The target is ABSDF1354, a protein of the UPF0102 family. The site of interest spans one face of a helix, a neighbouring strand and nearby loops, including the end of the chain. The starting binder is a 72-residue minibinder made of helices and a small sheet. Every structure and binding outcome described here, however believable, is computed rather than measured.

Target sequence: MVVAQQLGQWAEQTALKLLKEQNYEWVASNYHSRRGEVDLIVKRGNELIFVEVKARGQGNYGQACEMVTLSKQKKIIKTAMRFLQRYPSYQDFYCRFDVICFDFPQKIAKTVQQDFSKFHYDLQWIENAFTLD

Starting binder sequence: MSASERAREVLRRAGLSSYRFLRQRKPDGRTVYSFGKFGFSEDEIRSLASSSESELRDKLRRFKDELISFLR

Predicted complex (target, then binder):
Amino acid sequence: MVVAQQLGQWAEQTALKLLKEQNYEWVASNYHSRRGEVDLIVKRGNELIFVEVKARGQGNYGQACEMVTLSKQKKIIKTAMRFLQRYPSYQDFYCRFDVICFDFPQKIAKTVQQDFSKFHYDLQWIENAFTLD
Amino acid sequence: MSASERAREVLRRAGLSSYRFLRQRKPDGRTVYSFGKFGFSEDEIRSLASSSESELRDKLRRFKDELISFLR
């Protein structure tokens, strides 16, 4: 497994750096509930953003941005609701669900150590990627 | 009273004070208060908040059962 975990960890750290460059403040990473998990929670002004971070190499099913299933969306929403129960000081924030995707068009070698920032990749940040129906 | 304060009051009166609506802004500028699969406009929240206790309890009983199921 090592490469997939490394890519995921790099993607999350890189997404947080991007968010901070856009003046978002970190709130939580890898927030879990019994119902699911959220990769990053950040805030700016009166907005509280729940961020799903995805990274895919060549040969994966679909594009990274296409792949937040309805089931995953529901789990993220449930986790956000649990977050607000636990931290009621955020109850007046506008909540938003974003996806940040890193698509690597090339195969990534299965080596022990990789600097993914040296690979060419496409970045998409999709604000309001999903809402409740 | 703001719509956000009314939304909290609706949940408190319904015996759901430990829960919160997700407050979202749609791309067209509308504010929606989401709870499970349900979304309420600011006007709908205002209507719920102005309901009598018996009306609120009736409206939210069915909603509460679906919410508990959603959160499982």

Residues numbered above 72 belong to the target, and the rest belong to the binder unless marked otherwise. At the start, the binder's first strand pairs with the backbone of Cys95, while Leu22 rests among the nonpolar Ala80, Met81, Leu84, Phe97 and Leu132. Each mutant is made from the best design so far, the incumbent, and compared with it.

The first mutant has glycine in place of Ser18, glycine in place of Arg23 and isoleucine in place of Phe35. Predicted binding is reduced. No reliable pose emerges, so only the old contacts offer clues. Ser18, in a loop, makes a backbone hydrogen bond to Gln85, and Phe35, on the second strand, leans on Met81. Arg23, on the first strand, pairs with Cys95 and hydrogen bonds to Asp92 and Tyr94. Glycine removes that side chain and tends to loosen strands, a plausible cause, though the three edits cannot be separated.

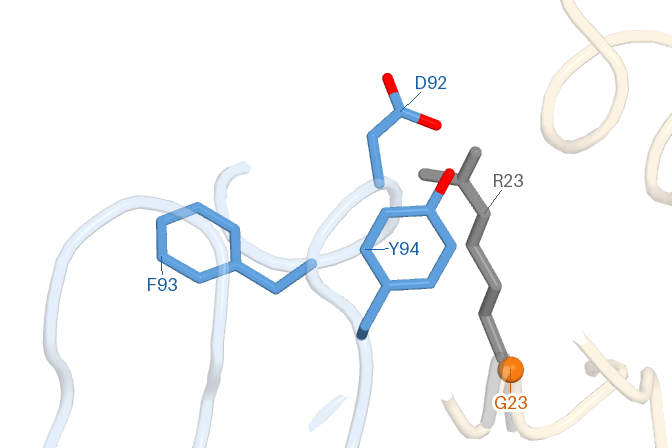
Glycine in place of Arg23, with the old side chain gray, the new residue orange and the target's Asp92, Phe93 and Tyr94 blue. Dashes in these pictures mark polar contacts in a single prediction; the text counts only contacts that most of the models share.

The next mutant puts glycine in place of both Ser18 and Arg20, and lysine in place of Arg23. Predicted binding is greatly improved, and this becomes the incumbent. Lys23 keeps the backbone pairing with Cys95 and lies along Asp92, Phe93 and Tyr94. In the loop, Gly20 gives up arginine's hold on Leu84 and Gln91, while Gly18 and Tyr19 shift their contacts from Gln85 to Arg82. A more flexible loop may settle better against the target helix, but no single edit can take the credit.

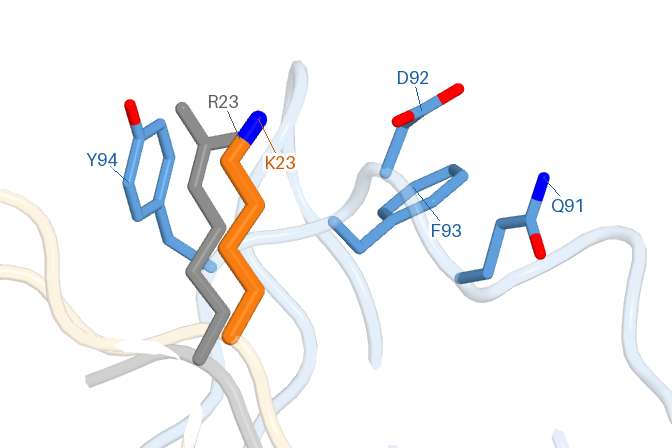
Lysine in place of Arg23, beside the target's Gln91, Asp92, Phe93 and Tyr94.

With glutamate in place of Lys37, valine in place of Leu71 and tryptophan in place of Arg72, predicted binding is reduced. Loop position 37 loses its faint contact with Leu132. In the binder's tail, the shorter Val71 no longer reaches Met81, and Trp72 makes a backbone hydrogen bond to the target's Arg35 instead of Lys78. Leu22 also slips off Ala80, so poorer nonpolar packing on the helix may be the cost.

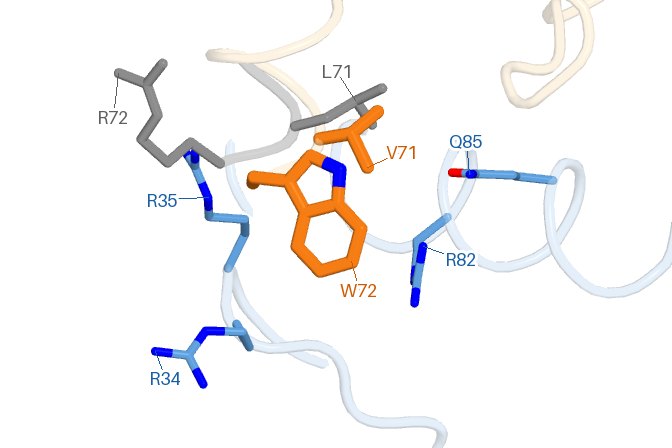
Valine in place of Leu71 and tryptophan in place of Arg72 near the target's Arg34, Arg35, Arg82 and Gln85, with the old binder overlaid on the new pose.

Another mutant combines glutamine in place of Arg25, proline in place of Lys26 and tyrosine in place of Leu71. This set reduces predicted binding. Tyr71 lies against Lys78 and Met81, but the first strand sheds polar contacts: Gln25 touches Tyr94 without arginine's hydrogen bond, and Pro26 loses the salt bridge to Asp133. Proline also lacks a backbone amide hydrogen and may distort the strand.

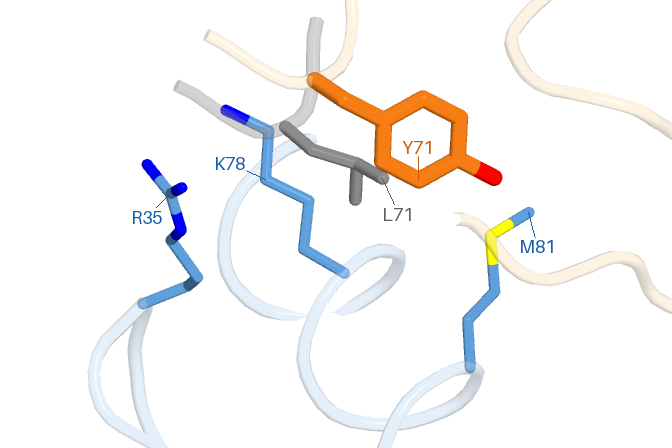
Tyrosine in place of Leu71, with the target's Arg35, Lys78 and Met81.

Arginine in place of Lys37, on its own, leaves predicted binding essentially unchanged, and the incumbent stays. Both side chains are long and positive, and both merely graze Leu132 from their loop, so the target probably sees little difference.

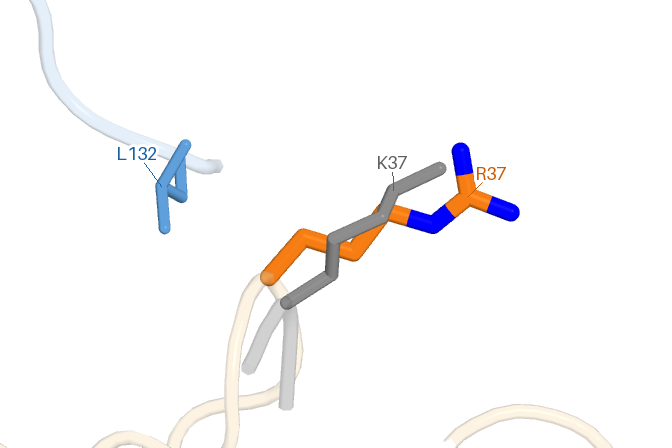
Arginine in place of Lys37, near the target's Leu132.

Now take tryptophan in place of Arg8, methionine in place of Lys23 and phenylalanine in place of Leu71. Predicted binding is about the same, and none is kept. On the first helix, Trp8 trades a hydrogen bond to Gln91 for packing against Leu84, Gln85 and Gln91, while Phe71 spreads over Ile77, Lys78 and Met81. This broader packing brings no net gain. Met23 reproduces lysine's contacts, which suggests that a long, flexible chain matters more there than charge, although the other edits could mask a loss.

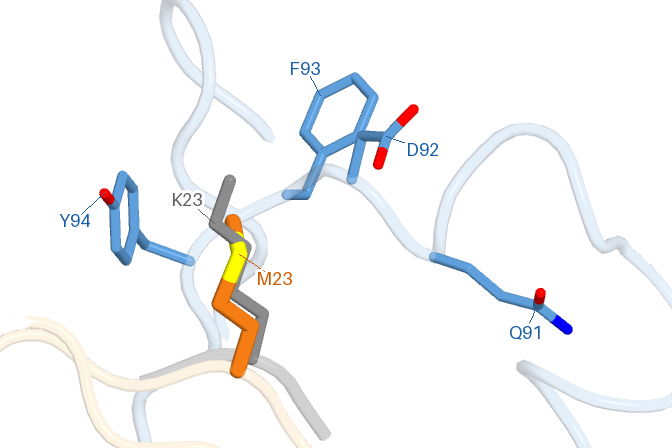
Methionine in place of Lys23, alongside the target's Gln91, Asp92, Phe93 and Tyr94.

A mutant with lysine in place of Gln24 and arginine in place of Lys37 shows improved predicted binding, and both edits are carried forward. Where Gln24 simply rests on Leu132, Lys24 reaches from the first strand to form a hydrogen bond with Thr131 and a salt bridge with Asp133. Arg37 only brushes Leu132 and Asp133. Since that edit makes little difference alone, the gain probably comes from Lys24, whose positive charge suits the acidic end of the target chain.

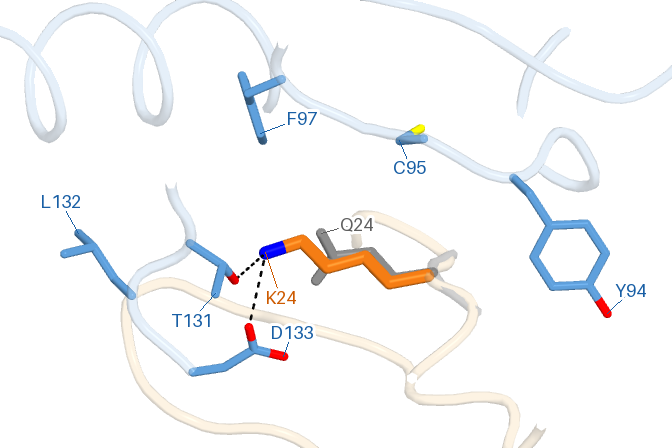
Lysine in place of Gln24, with target residues including Thr131, Leu132 and Asp133.

Glutamine in place of Ser17 comes next, together with tryptophan in place of Lys23. Predicted binding is sharply reduced, with no trustworthy pose. In the incumbent, loop residue Ser17 hardly meets Gln85, whereas Lys23 pairs with Cys95, lies along Phe93 and Tyr94 and now forms a salt bridge with Asp92. A rigid double ring may not fit a spot that accepts arginine, lysine and methionine, though Gln17 could contribute.

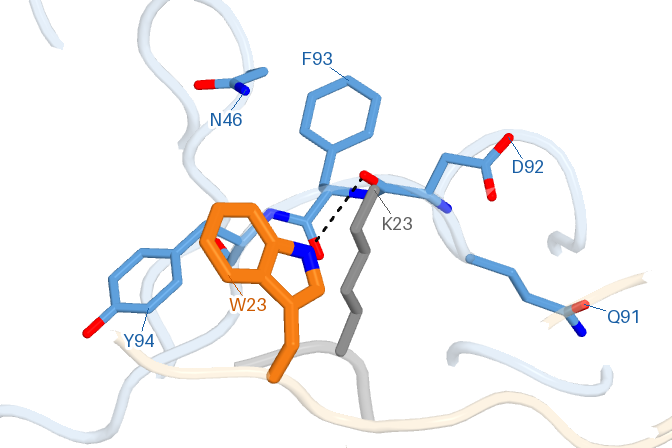
Tryptophan in place of Lys23, with the target's Asn46 and Gln91 through Tyr94.

When glutamine stands in place of Arg8, predicted binding is effectively unchanged, and the edit is not retained. Gln8 preserves the hydrogen bond to Gln91 but loses the one to the Leu84 backbone, along with packing against Pro88 and Gln91. Arginine's longer reach from the first helix therefore seems to add little.

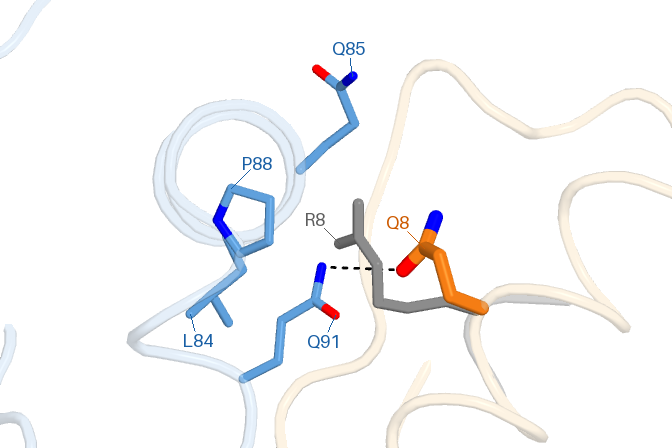
Glutamine in place of Arg8, near the target's Leu84, Gln85, Pro88 and Gln91.

The following mutant carries lysine in place of Gly39, tyrosine in place of Phe70 and proline in place of Leu71. Predicted binding is greatly reduced, and the binder cannot be placed with confidence. Before the edits, Gly39 on the third strand skims Asp133, Phe70 sits against Lys74, Ile77, Lys78 and Leu132, and Leu71 makes only glancing contact. Proline could bend the tail, or lysine could crowd the sheet, but the contacts do not settle the cause.

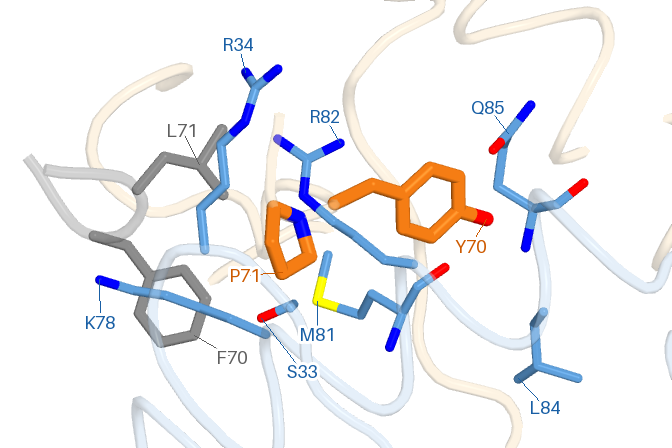
Tyrosine in place of Phe70 and proline in place of Leu71, overlaid on the earlier pose near the target's Lys78, Met81 and Arg82.

Isoleucine in place of Leu16 improves predicted binding and joins the incumbent. Neither side chain makes lasting contact with the target. Further along the same loop, Tyr19 gains packing against Lys78, and Gly18 loses its backbone hydrogen bond to Arg82. Isoleucine branches closer to the backbone and may reshape the loop, but direct contacts do not explain the gain.

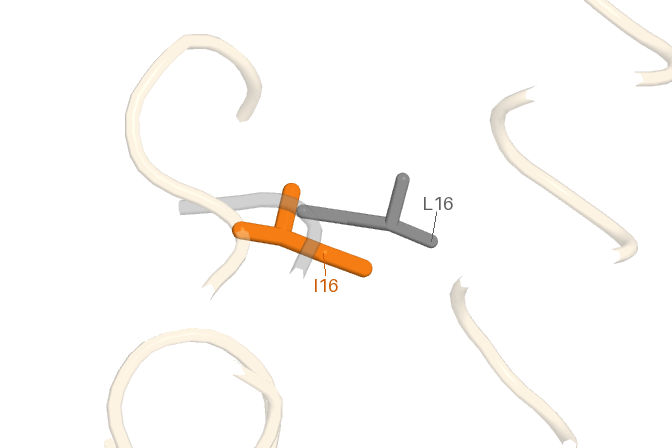
Isoleucine in place of Leu16, with no target residue near enough to draw.

For tyrosine in place of Ser4 with leucine in place of Gly36, predicted binding is much reduced. On the first helix, Tyr4 still touches Gln91 but loses serine's hydrogen bonds to Asp92 and the Gln91 backbone. Leu36 presses against Met81 from a loop where glycine only just meets the target. The whole pose shifts and Arg8 leaves Pro88, suggesting that one or both positions lack room for a large side chain.

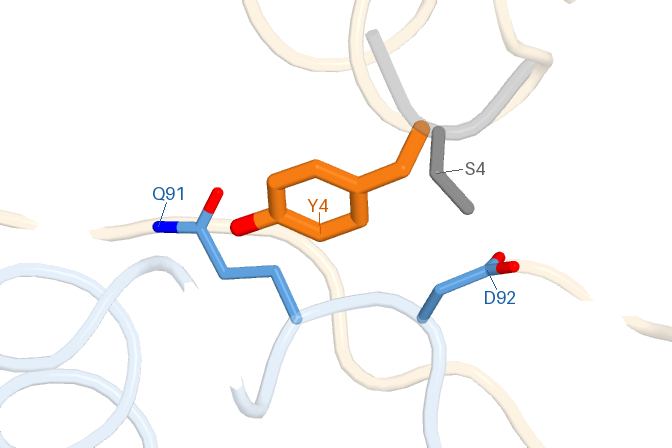
Tyrosine in place of Ser4, next to the target's Gln91 and Asp92.

A single edit, glutamate in place of Leu22, reduces predicted binding severely and leaves no dependable pose. From the first strand, Leu22 fits into a nonpolar pocket formed by Ala80, Met81, Leu84, Cys95 and Phe97. Glutamate would have to shed its surrounding water and bury a negative charge there with no positive partner, which likely accounts for the loss.

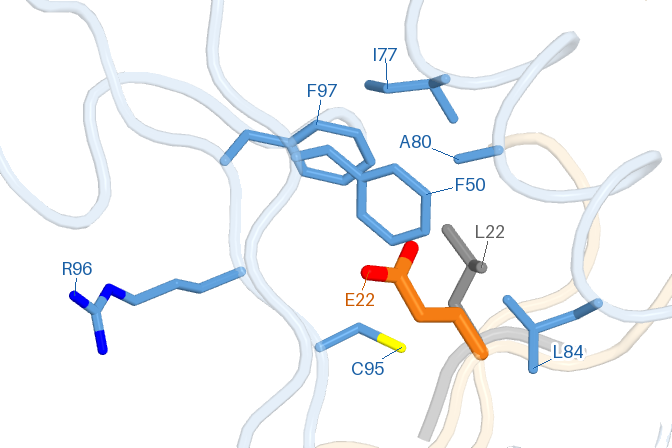
Glutamate in place of Leu22, overlaid on the earlier pose among target residues including Ile77, Ala80, Leu84, Cys95 and Phe97.

Consider leucine in place of Glu5, serine in place of Gly18 and aspartate in place of Tyr19. Together they strongly reduce predicted binding. Leu5, on the first helix, loses a marginal contact with Gln91. Ser18 gains a hydrogen bond to Gln85 and Asp19 a salt bridge with Arg82, but of the surface that tyrosine covers (Lys78, Met81 and Arg82), aspartate packs only against Met81. Gly20 also loses its backbone bond to Met81, and Leu22 parts from Leu84. The new polar contacts apparently cannot make up for a less well seated loop.

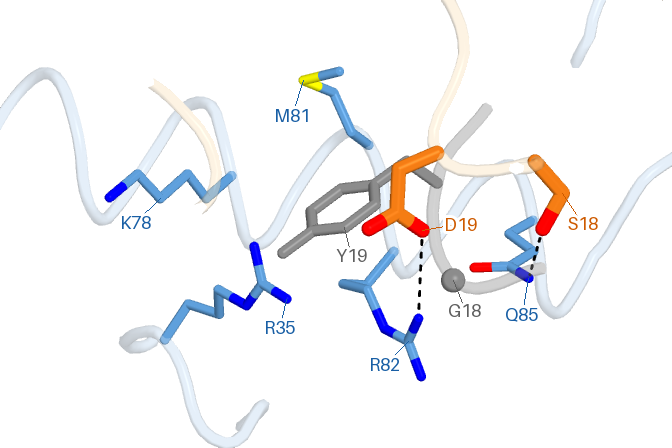
Aspartate in place of Tyr19 and serine in place of Gly18, with the target's Arg35, Lys78, Met81, Arg82 and Gln85.

With serine in place of Gly39 and glutamate in place of both Ile68 and Phe70, predicted binding is improved, and the mutant becomes the incumbent. Ser39 rests against Asp133, which glycine only skims. On the third helix, Glu68 just reaches Lys78, where isoleucine has no stable contact. Phe70 by now leans only on Lys74, and Glu70 gives that up. Negative charges may suit these nearby lysines, but no salt bridge appears, and the contacts only partly explain the gain.

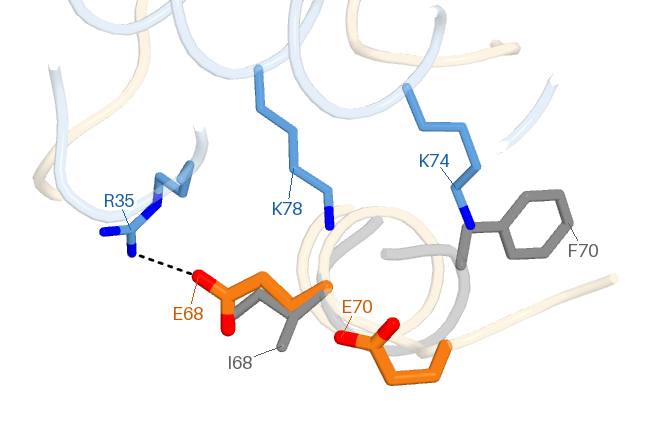
Glutamate in place of both Phe70 and Ile68, near the target's Arg35, Lys74 and Lys78.

Histidine in place of Glu5, paired with valine in place of Leu22, leaves predicted binding greatly reduced and the pose uncertain. Glu5 scarcely meets Gln91 in the incumbent, so the pocket edit is the likelier cause. Valine is nonpolar but shorter than leucine, and may fail to fill the space between the target's helix and strand.

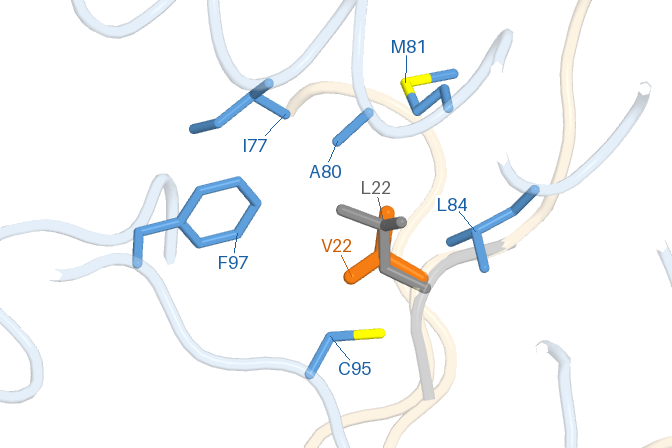
Valine in place of Leu22, with the target's Ile77, Ala80, Met81, Leu84, Cys95 and Phe97.

Another mutant has tryptophan in place of both Leu22 and Gly36, and aspartate in place of Leu67. Predicted binding is sharply reduced, and no convincing pose is found. Tryptophan may overfill the pocket that leucine occupies, or crowd the spot where Gly36 grazes Met81, Leu132 and Asp133. On the third helix, aspartate puts a charge where Leu67 rests on Met81. Any of the three could be responsible.

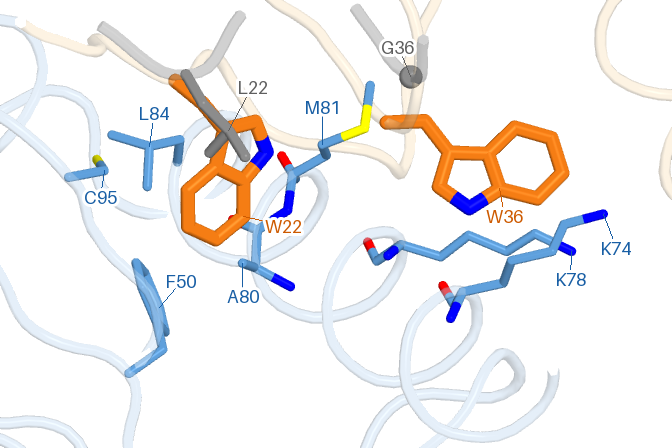
Tryptophan in place of both Leu22 and Gly36, overlaid on the earlier pose near target residues including Ala80, Met81, Leu84 and Cys95.

The best design overall carries Ile16, Gly18, Gly20, Lys23, Lys24, Arg37, Ser39, Glu68 and Glu70. Its predicted binding is greatly improved over the start, and its interface is modelled with confidence.

Final binder sequence: MSASERAREVLRRAGISGYGFLKKRKPDGRTVYSFGRFSFSEDEIRSLASSSESELRDKLRRFKDELESELR

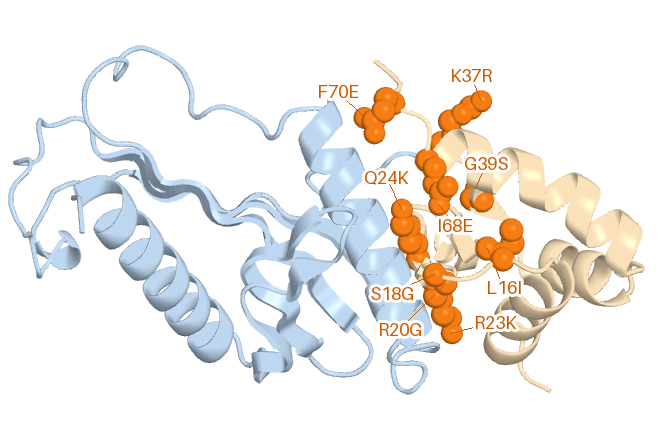
The whole final complex, with the target pale blue, the binder pale orange and the side chains that differ from the start as orange spheres.

The predictions favor a binder anchored by its first strand, with leucine at position 22 filling the nonpolar pocket and the backbone of residue 23 paired with Cys95. They favor a long, flexible side chain at 23 along Asp92 to Tyr94, and lysine at 24 to reach Thr131 and Asp133. Arg25 and Thr31 hydrogen bond to Tyr94, while Tyr19, Phe35 and Leu67 cover Met81 with aromatic or nonpolar surface. Around this core, the favored designs have glycines at 18, 20 and 36, a small hydrogen-bonding serine at 4, and perhaps benefit from acidic residues near Lys74 and Lys78. Position 8 appears tolerant.

The clearest thing to avoid is a negative charge at 22. Less certainly, because these edits come in groups, the predictions also disfavor a smaller or larger side chain at 22, glycine or tryptophan at 23, bulk at 4 or 36, aspartate at 19 or 67, and proline in the first strand or the tail.